# Shaping a minibinder for a DUF433 protein

The target was a cyanobacterial protein containing DUF433, a domain of unknown function. Its binding site was largely helical, with a few adjoining loops, and mixed arginines and other polar residues with hydrophobic patches. The binder was a helical miniprotein of 94 residues.

Target sequence: MSLMSAPAKFHATSPPLRWDEAGGIRIGSSRVTLDSLLATYHNGSTPEEIAIQYPVLHLEDIYSAIAYYLNHRQEIDNYLEQRNQKAQQLRQQLTQKHNLVELRQRLLTRQSQKESGQNAPSK

Starting binder: MSEKERELLEFLEDVTDMPDPGEAFLELAKSKIGRSLLFDLLFEVFAKPIKGDREMQKELFRIKMEFDDNIDDPEKVKEAFNRFVELYKKKRSR

Folding the sequences together gives this model.
Amino acid sequence: MSLMSAPAKFHATSPPLRWDEAGGIRIGSSRVTLDSLLATYHNGSTPEEIAIQYPVLHLEDIYSAIAYYLNHRQEIDNYLEQRNQKAQQLRQQLTQKHNLVELRQRLLTRQSQKESGQNAPSK
Amino acid sequence: MSEKERELLEFLEDVTDMPDPGEAFLELAKSKIGRSLLFDLLFEVFAKPIKGDREMQKELFRIKMEFDDNIDDPEKVKEAFNRFVELYKKKRSR
Repeated sequence: MSLMSAPAKFHATSPPLRWDEAGGIRIGSSRVTLDSLLATYHNGSTPEEIAIQYPVLHLEDIYSAIAYYLNHRQEIDNYLEQRNQKAQQLRQQLTQKHNLVELRQRLLTRQSQKESGQNAPSK
Repeated sequence: MSEKERELLEFLEDVTDMPDPGEAFLELAKSKIGRSLLFDLLFEVFAKPIKGDREMQKELFRIKMEFDDNIDDPEKVKEAFNRFVELYKKKRSR
């Protein structure tokens, strides 16, 4: 007969991480992304400093998210790199200089039409 | 500062100088995924220089929450982005 081990074993706890609809990872019940949390952490902030700066985050969720990262480094680093690459590609496409000039003109024209009413197409 | 960071700051300056930066952002980033990706880049590059400014960090965080919570509502995304630009202008003037 095996004696029952200690009444409780250490239980695996799910990290406080969830996917959002845009393919990002969110922390706890908040809208703070894992991306932002880890950027702050890598910039040298302690979990306690992060909790002060982001009061919506519970300290336990901050520690748990960081611990999950440290235990799943390859997977999370790949996720961060892919999001960064997509964002940089999108930014580069969108910031071509002639596109911004044309966008500025459209917005100025739209603003002028709002202030004076739409010009009638009658000549 | 890296070349990537410099390019992001140039992008932020260009959008900041638009007549309606929030509307410009919506027209540049038409999808929810695109808006989320671009805002996260801008958040990262701006959050670094204000690390020691508690009041700006609180406001930046509030703006991030409003942006993310309202990603499906273009008018609220526009309003959140306009607040982000105003916060950036405030930092720039210091």

Every complex described here was modeled, and every outcome is a prediction rather than a measurement. Each round altered the binder and compared it with the baseline, the best design up to that point.

## The binder's third and fourth helices

Round 1 made S36D in helix 3, where Ser36 grazed target Ala22 and Arg83. The substitution was predicted to be harmless and was not kept. Aspartate formed salt bridges with target Arg26 and Arg83 but also approached target Asp20, so attraction and repulsion may have canceled.

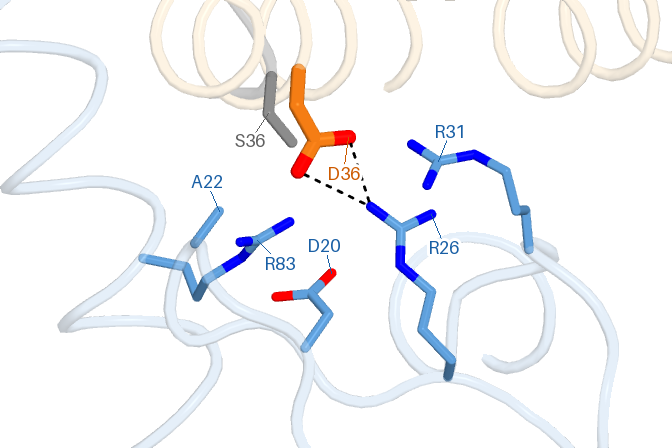
S36D near target Asp20, Arg26 and Arg83, with the old side chain gray, the new one orange and target residues blue. In every panel, a dashed line is a polar contact in that particular model; the text counts only contacts that most of the models share.

Round 2 combined A29V + L37K + D69N. Loop residue Ala29 had brushed target Leu94, Leu37 had rested on target Arg83, Lys86 and Ala87, and Asp69 in helix 4 had paired with target Arg31. The variant ranked worse and was dropped. Val29 settled against Leu94, but Lys37 turned to target Ala22 and Asn69 lost the salt bridge. Placing lysine beside a basic patch may have contributed, although no substitution was tested alone.

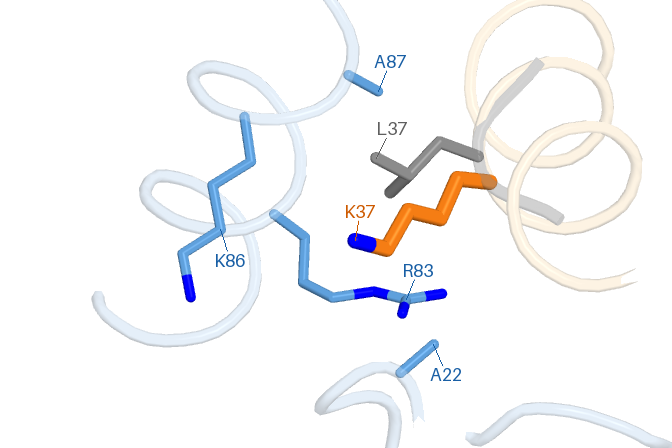
L37K with target Ala22, Arg83, Lys86 and Ala87.

In round 3, F61I replaced a helix 4 ring that lay against target Val32 and Tyr54. The ranking was essentially unchanged, and the baseline stood. Isoleucine met target Gln53 and Tyr54, apparently trading one nonpolar contact for a comparable one.

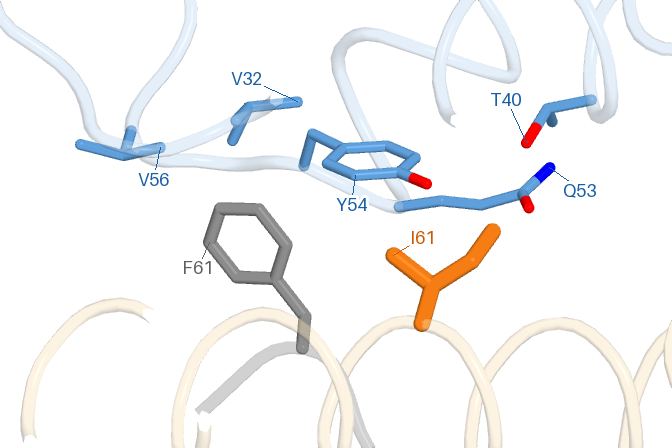
F61I among target Val32, Gln53 and Tyr54.

## Across the interface from helix 1 to helix 4

Round 4 introduced E7K + K30E + A47L. Glu7 in helix 1 had formed a salt bridge with target Arg91, while Lys30 in a loop and Ala47 in helix 3 had no lasting target contacts. The combination was predicted to be helpful and became the baseline.

Lys7 and Glu30 only skimmed target Arg91 and His98, respectively. Leu47, however, lay against target Ala39 and made a backbone hydrogen bond with target Asn43. Binder Glu44 also reached Ala39, and binder Lys4 paired with target Glu81. Leucine's longer reach was a plausible source of the gain, though this round could not separate the three substitutions.

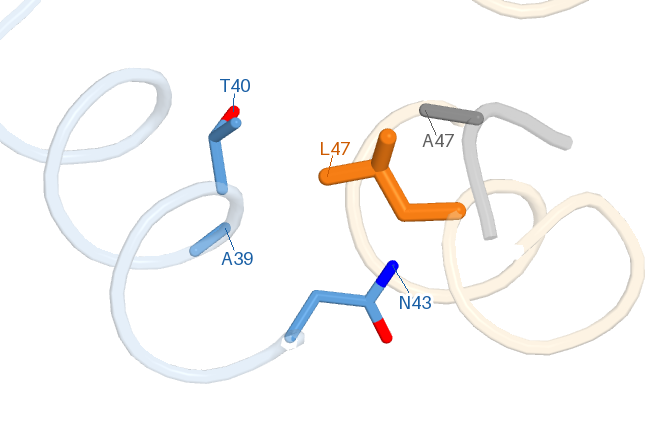
A47L beside target Ala39, Thr40 and Asn43.

Round 5 applied L47P to the leucine touching target Ala39 and Asn43. The design ranked worse, so leucine stayed. Proline held no stable target contact, the binder shifted, and binder Lys4 lost its salt bridge. Proline is short and lacks the amide hydrogen a helix uses, so it probably both removed packing and disturbed helix 3.

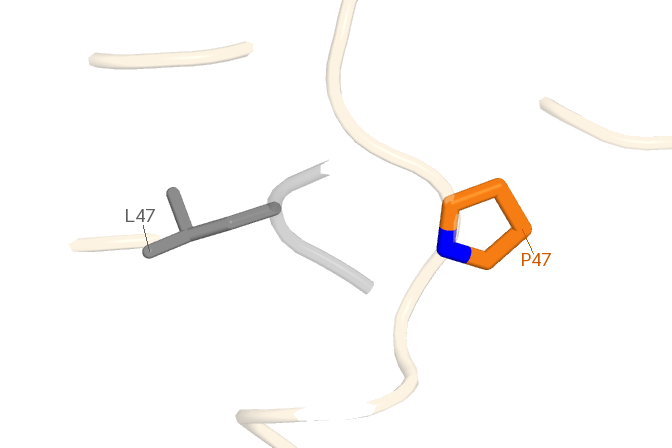
L47P with the old binder overlaid on the new pose and no target residue near enough to draw.

Round 6 tested F61Y, with Phe61 now lying against target Thr40, Gln53 and Tyr54. This was predicted to be harmless and was not adopted. Tyrosine kept the same three neighbors, suggesting that its hydroxyl added little.

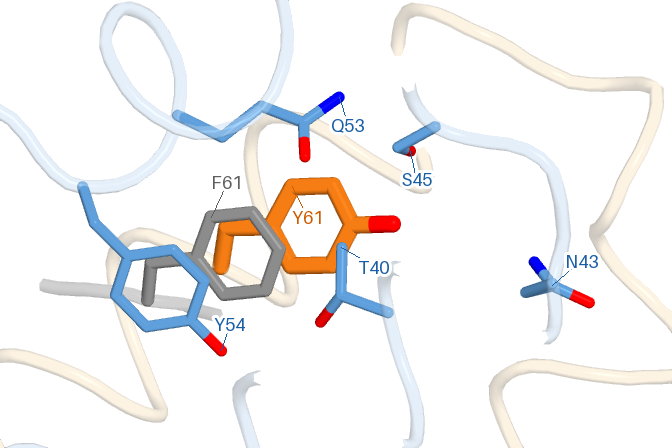
F61Y with target Thr40, Gln53 and Tyr54.

Round 7 made D14E in helix 1, where Asp14 leaned on target Leu100. The variant ranked level with the baseline, which was retained. Glutamate leaned on the same leucine and found no charged partner with its extra length.

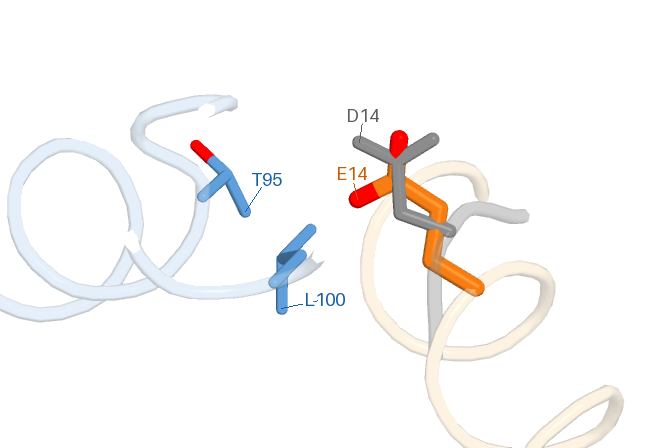
D14E near target Thr95 and Leu100.

## The face presented by helices 3 and 4

Round 8 joined S36R + K48E + D69N. Ser36 had no persistent target contact, Lys48 grazed target Asn43, and Asp69 lay against target Arg31 in a salt bridge. The set was predicted to be very harmful and was discarded. Arg36 sat near the like charge of target Arg26, Glu48 lost contact, and Asn69 hardly reached Arg31. Adding a positive charge and removing a negative one beside these arginines probably hurt, but the individual effects remained unresolved.

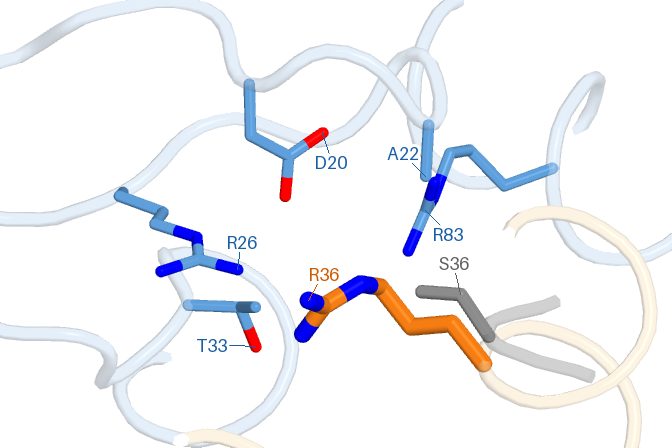
S36R among target Asp20, Arg26 and Arg83.

Round 9 altered helix 3 with L37W + F43T + L47V. Leu37 had contacted target Arg83, Lys86 and Ala87, Phe43 had met target Ser36, and Leu47 had met target Ala39 and Asn43. The result ranked worse and was set aside. Trp37 added target Leu90 to its neighbors, but Thr43 and Val47 fell out of contact and the binder moved. Shortening two side chains may have outweighed enlarging the third.

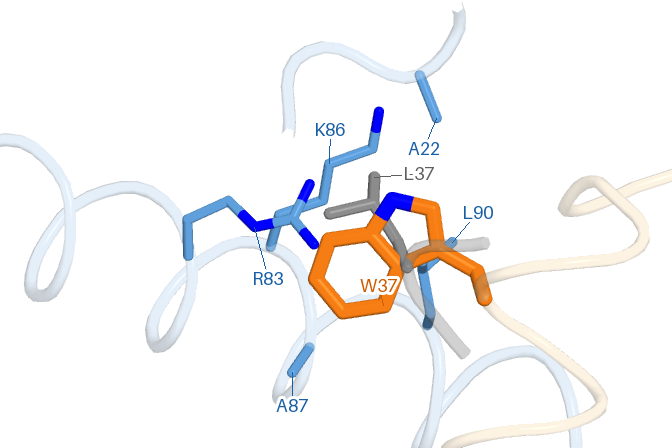
L37W against target Arg83, Lys86, Ala87 and Leu90.

In round 10, M65L changed a helix 4 residue resting on target Val56. The ranking hardly moved, and methionine remained. Leucine lightly touched target Val32, Tyr54 and Val56, while binder Lys64 gained a hydrogen bond to target Ser36, perhaps offsetting the looser fit.

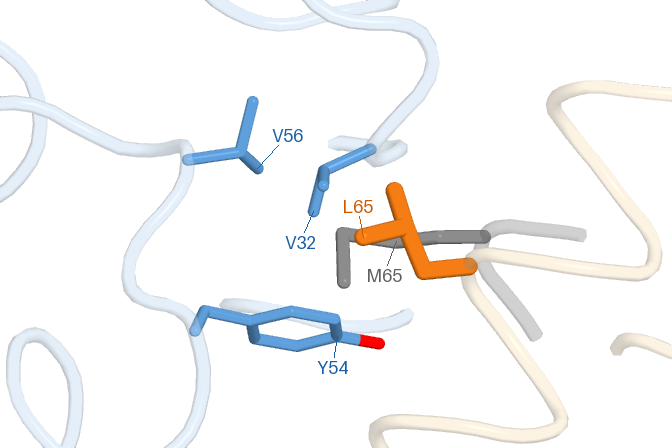
M65L near target Val32, Tyr54 and Val56.

Round 11 returned to F61I, replacing the ring against target Thr40, Gln53 and Tyr54. This time the variant ranked better and became the baseline. Ile61 kept Gln53 and Tyr54, binder Lys64 hydrogen-bonded to target Ser36, and binder Met65 reached target Pro55. The smaller side chain may have let helix 4 settle more closely. Because the same substitution was neutral in round 3, its benefit possibly depended on the changes from round 4.

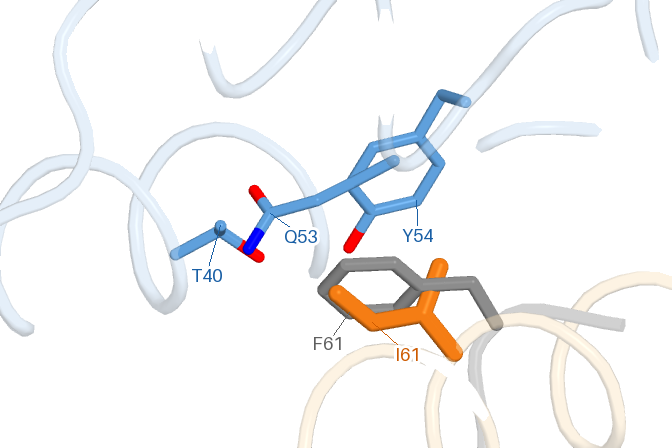
F61I beside target Thr40, Gln53 and Tyr54.

Round 12 brought together K4D + M65Q + D68S. Lys4 had paired with target Glu81, Met65 had covered target Tyr54, Pro55 and Val56, and the backbone of Asp68 had hydrogen-bonded to target Arg31. The design ranked far worse and was not kept. Ser68 preserved its bond, but Asp4 rested on target Gln88 without the salt bridge, and Gln65 retained only Tyr54. The charge reversal and reduced hydrophobic cover were both plausible causes.

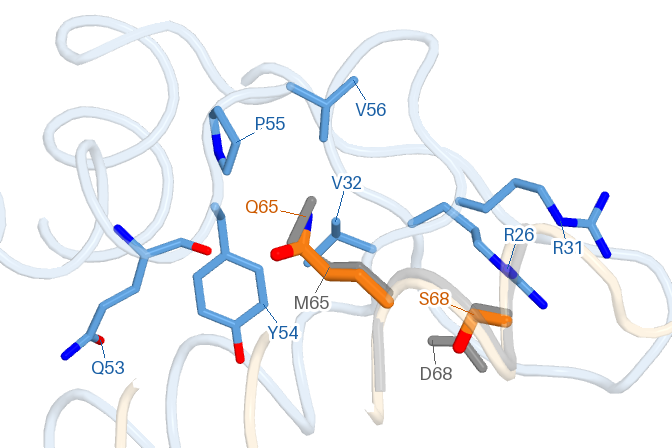
M65Q + D68S with target Arg31, Tyr54, Pro55 and Val56.

## Helices 1 and 3

Round 13 tried L41I in helix 3, where Leu41 lay along target Asn84, Ala87 and Gln88. It was predicted to be harmless, leaving the baseline in place. Isoleucine gave up Gln88, but binder Leu8 took up contact with that residue, possibly compensating.

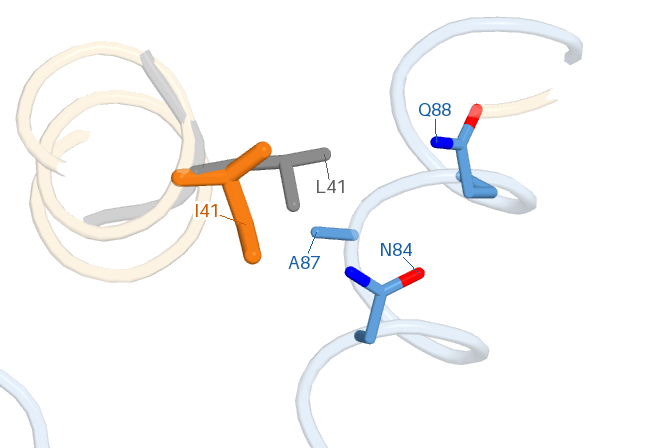
L41I along target Asn84, Ala87 and Gln88.

Round 14 examined L47V alone, at the leucine that touched target Ala39 and Asn43 and bonded to the latter through its backbone. The substitution was predicted to be very harmful and was rejected. Valine only grazed Asn43, losing both Ala39 and the hydrogen bond. Alanine, proline and valine had all failed to hold this patch, suggesting that it required leucine's reach as well as its hydrophobicity.

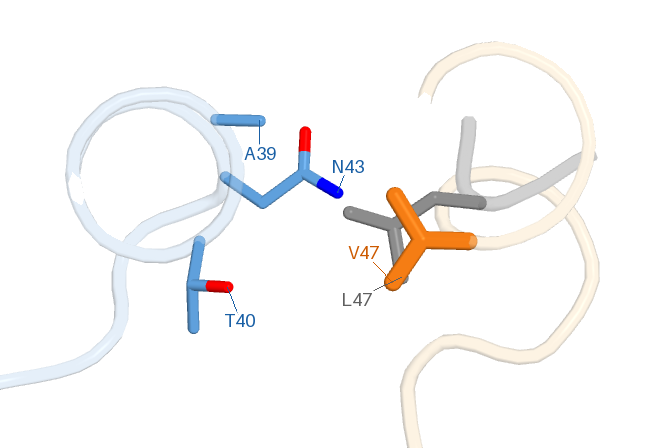
L47V beside target Ala39, Thr40 and Asn43.

Round 15 placed F11P in helix 1, where Phe11 spanned target Arg91 and Thr95. The variant ranked worse, and phenylalanine stayed. Proline touched only Arg91, and binder Lys4 lost its pairing with target Glu81. The smaller contact surface and a distorted helix probably both mattered.

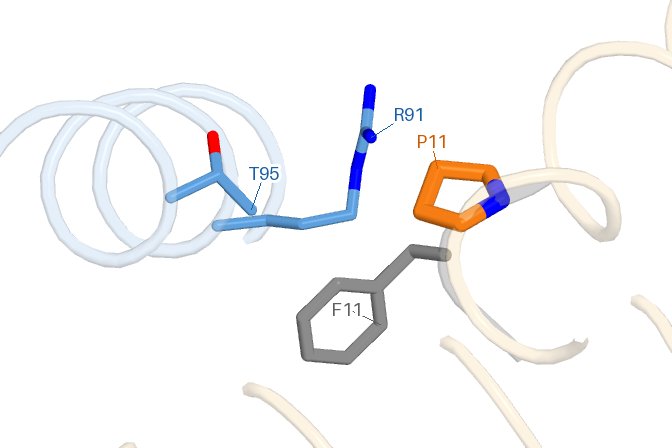
F11P with target Arg91 and Thr95.

Round 16 made L8T in the same helix, where Leu8 merely brushed target Gln88 and Arg91. This was predicted to be helpful and gave a new baseline. Threonine hydrogen-bonded to Gln88, and binder Leu41 gained contact with Arg91. A small polar side chain apparently suited this polar spot better than a loosely fitted leucine.

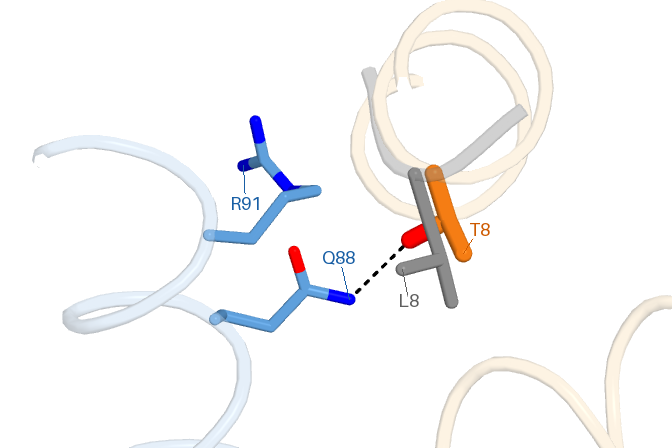
L8T next to target Gln88 and Arg91.

Round 17 tested I33E in helix 3, where Ile33 rested on target Ala22. The ranking stayed about the same, and isoleucine was retained. Glutamate made the same contact, suggesting that this position tolerated a charge.

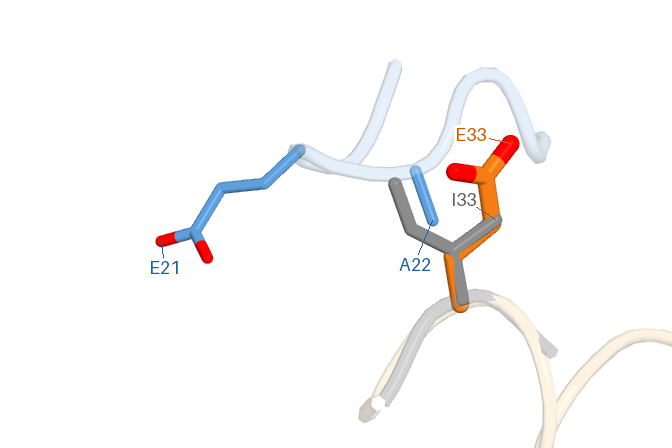
I33E near target Glu21 and Ala22.

## The whole interface

The best design came from round 16 and carried E7K + L8T + K30E + A47L + F61I. It ranked far better than the starting binder, and its interface was modeled with confidence.

Final binder: MSEKERKTLEFLEDVTDMPDPGEAFLELAESKIGRSLLFDLLFEVFLKPIKGDREMQKELIRIKMEFDDNIDDPEKVKEAFNRFVELYKKKRSR

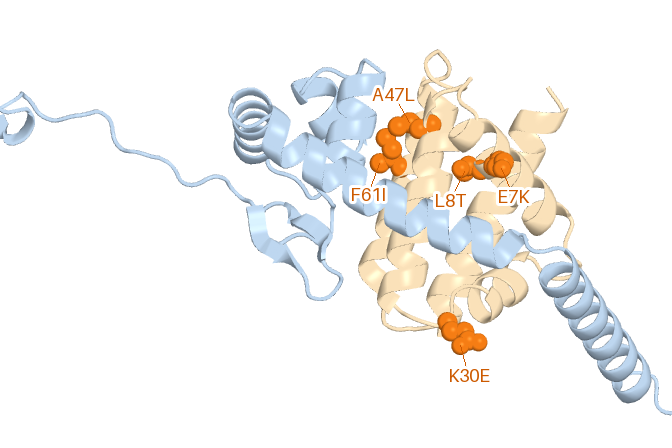
The final complex, with the target pale blue, the binder pale orange and side chains that differ from the start shown as orange spheres.

In the final model, binder Met18, Pro19 and Leu28 covered a leucine-rich stretch from target Leu94 to Leu108, while binder Glu23 and Glu27 paired with target Arg110, and Glu27 also with Arg106. These positions were never varied, so their importance was inferred from contacts alone.

Among the tested positions, the predictions most clearly favored leucine at binder position 47, long enough to reach target Ala39 and Asn43. They also favored phenylalanine at 11 across target Arg91 and Thr95, a small hydrogen-bonding residue at 8 facing target Gln88, and, in the later background, a compact hydrophobic residue at 61 against target Tyr54. Evidence from combined substitutions more tentatively supported a positive charge at 4 and hydrophobic side chains at 37, 43 and 65. Positions 14, 33 and 41 accepted the alternatives tried. The predictions argued against proline at helical positions 11 and 47, shorter side chains at 47 and, less certainly, positive charge at 36 or 37 or loss of the acid at 69, all near target arginines.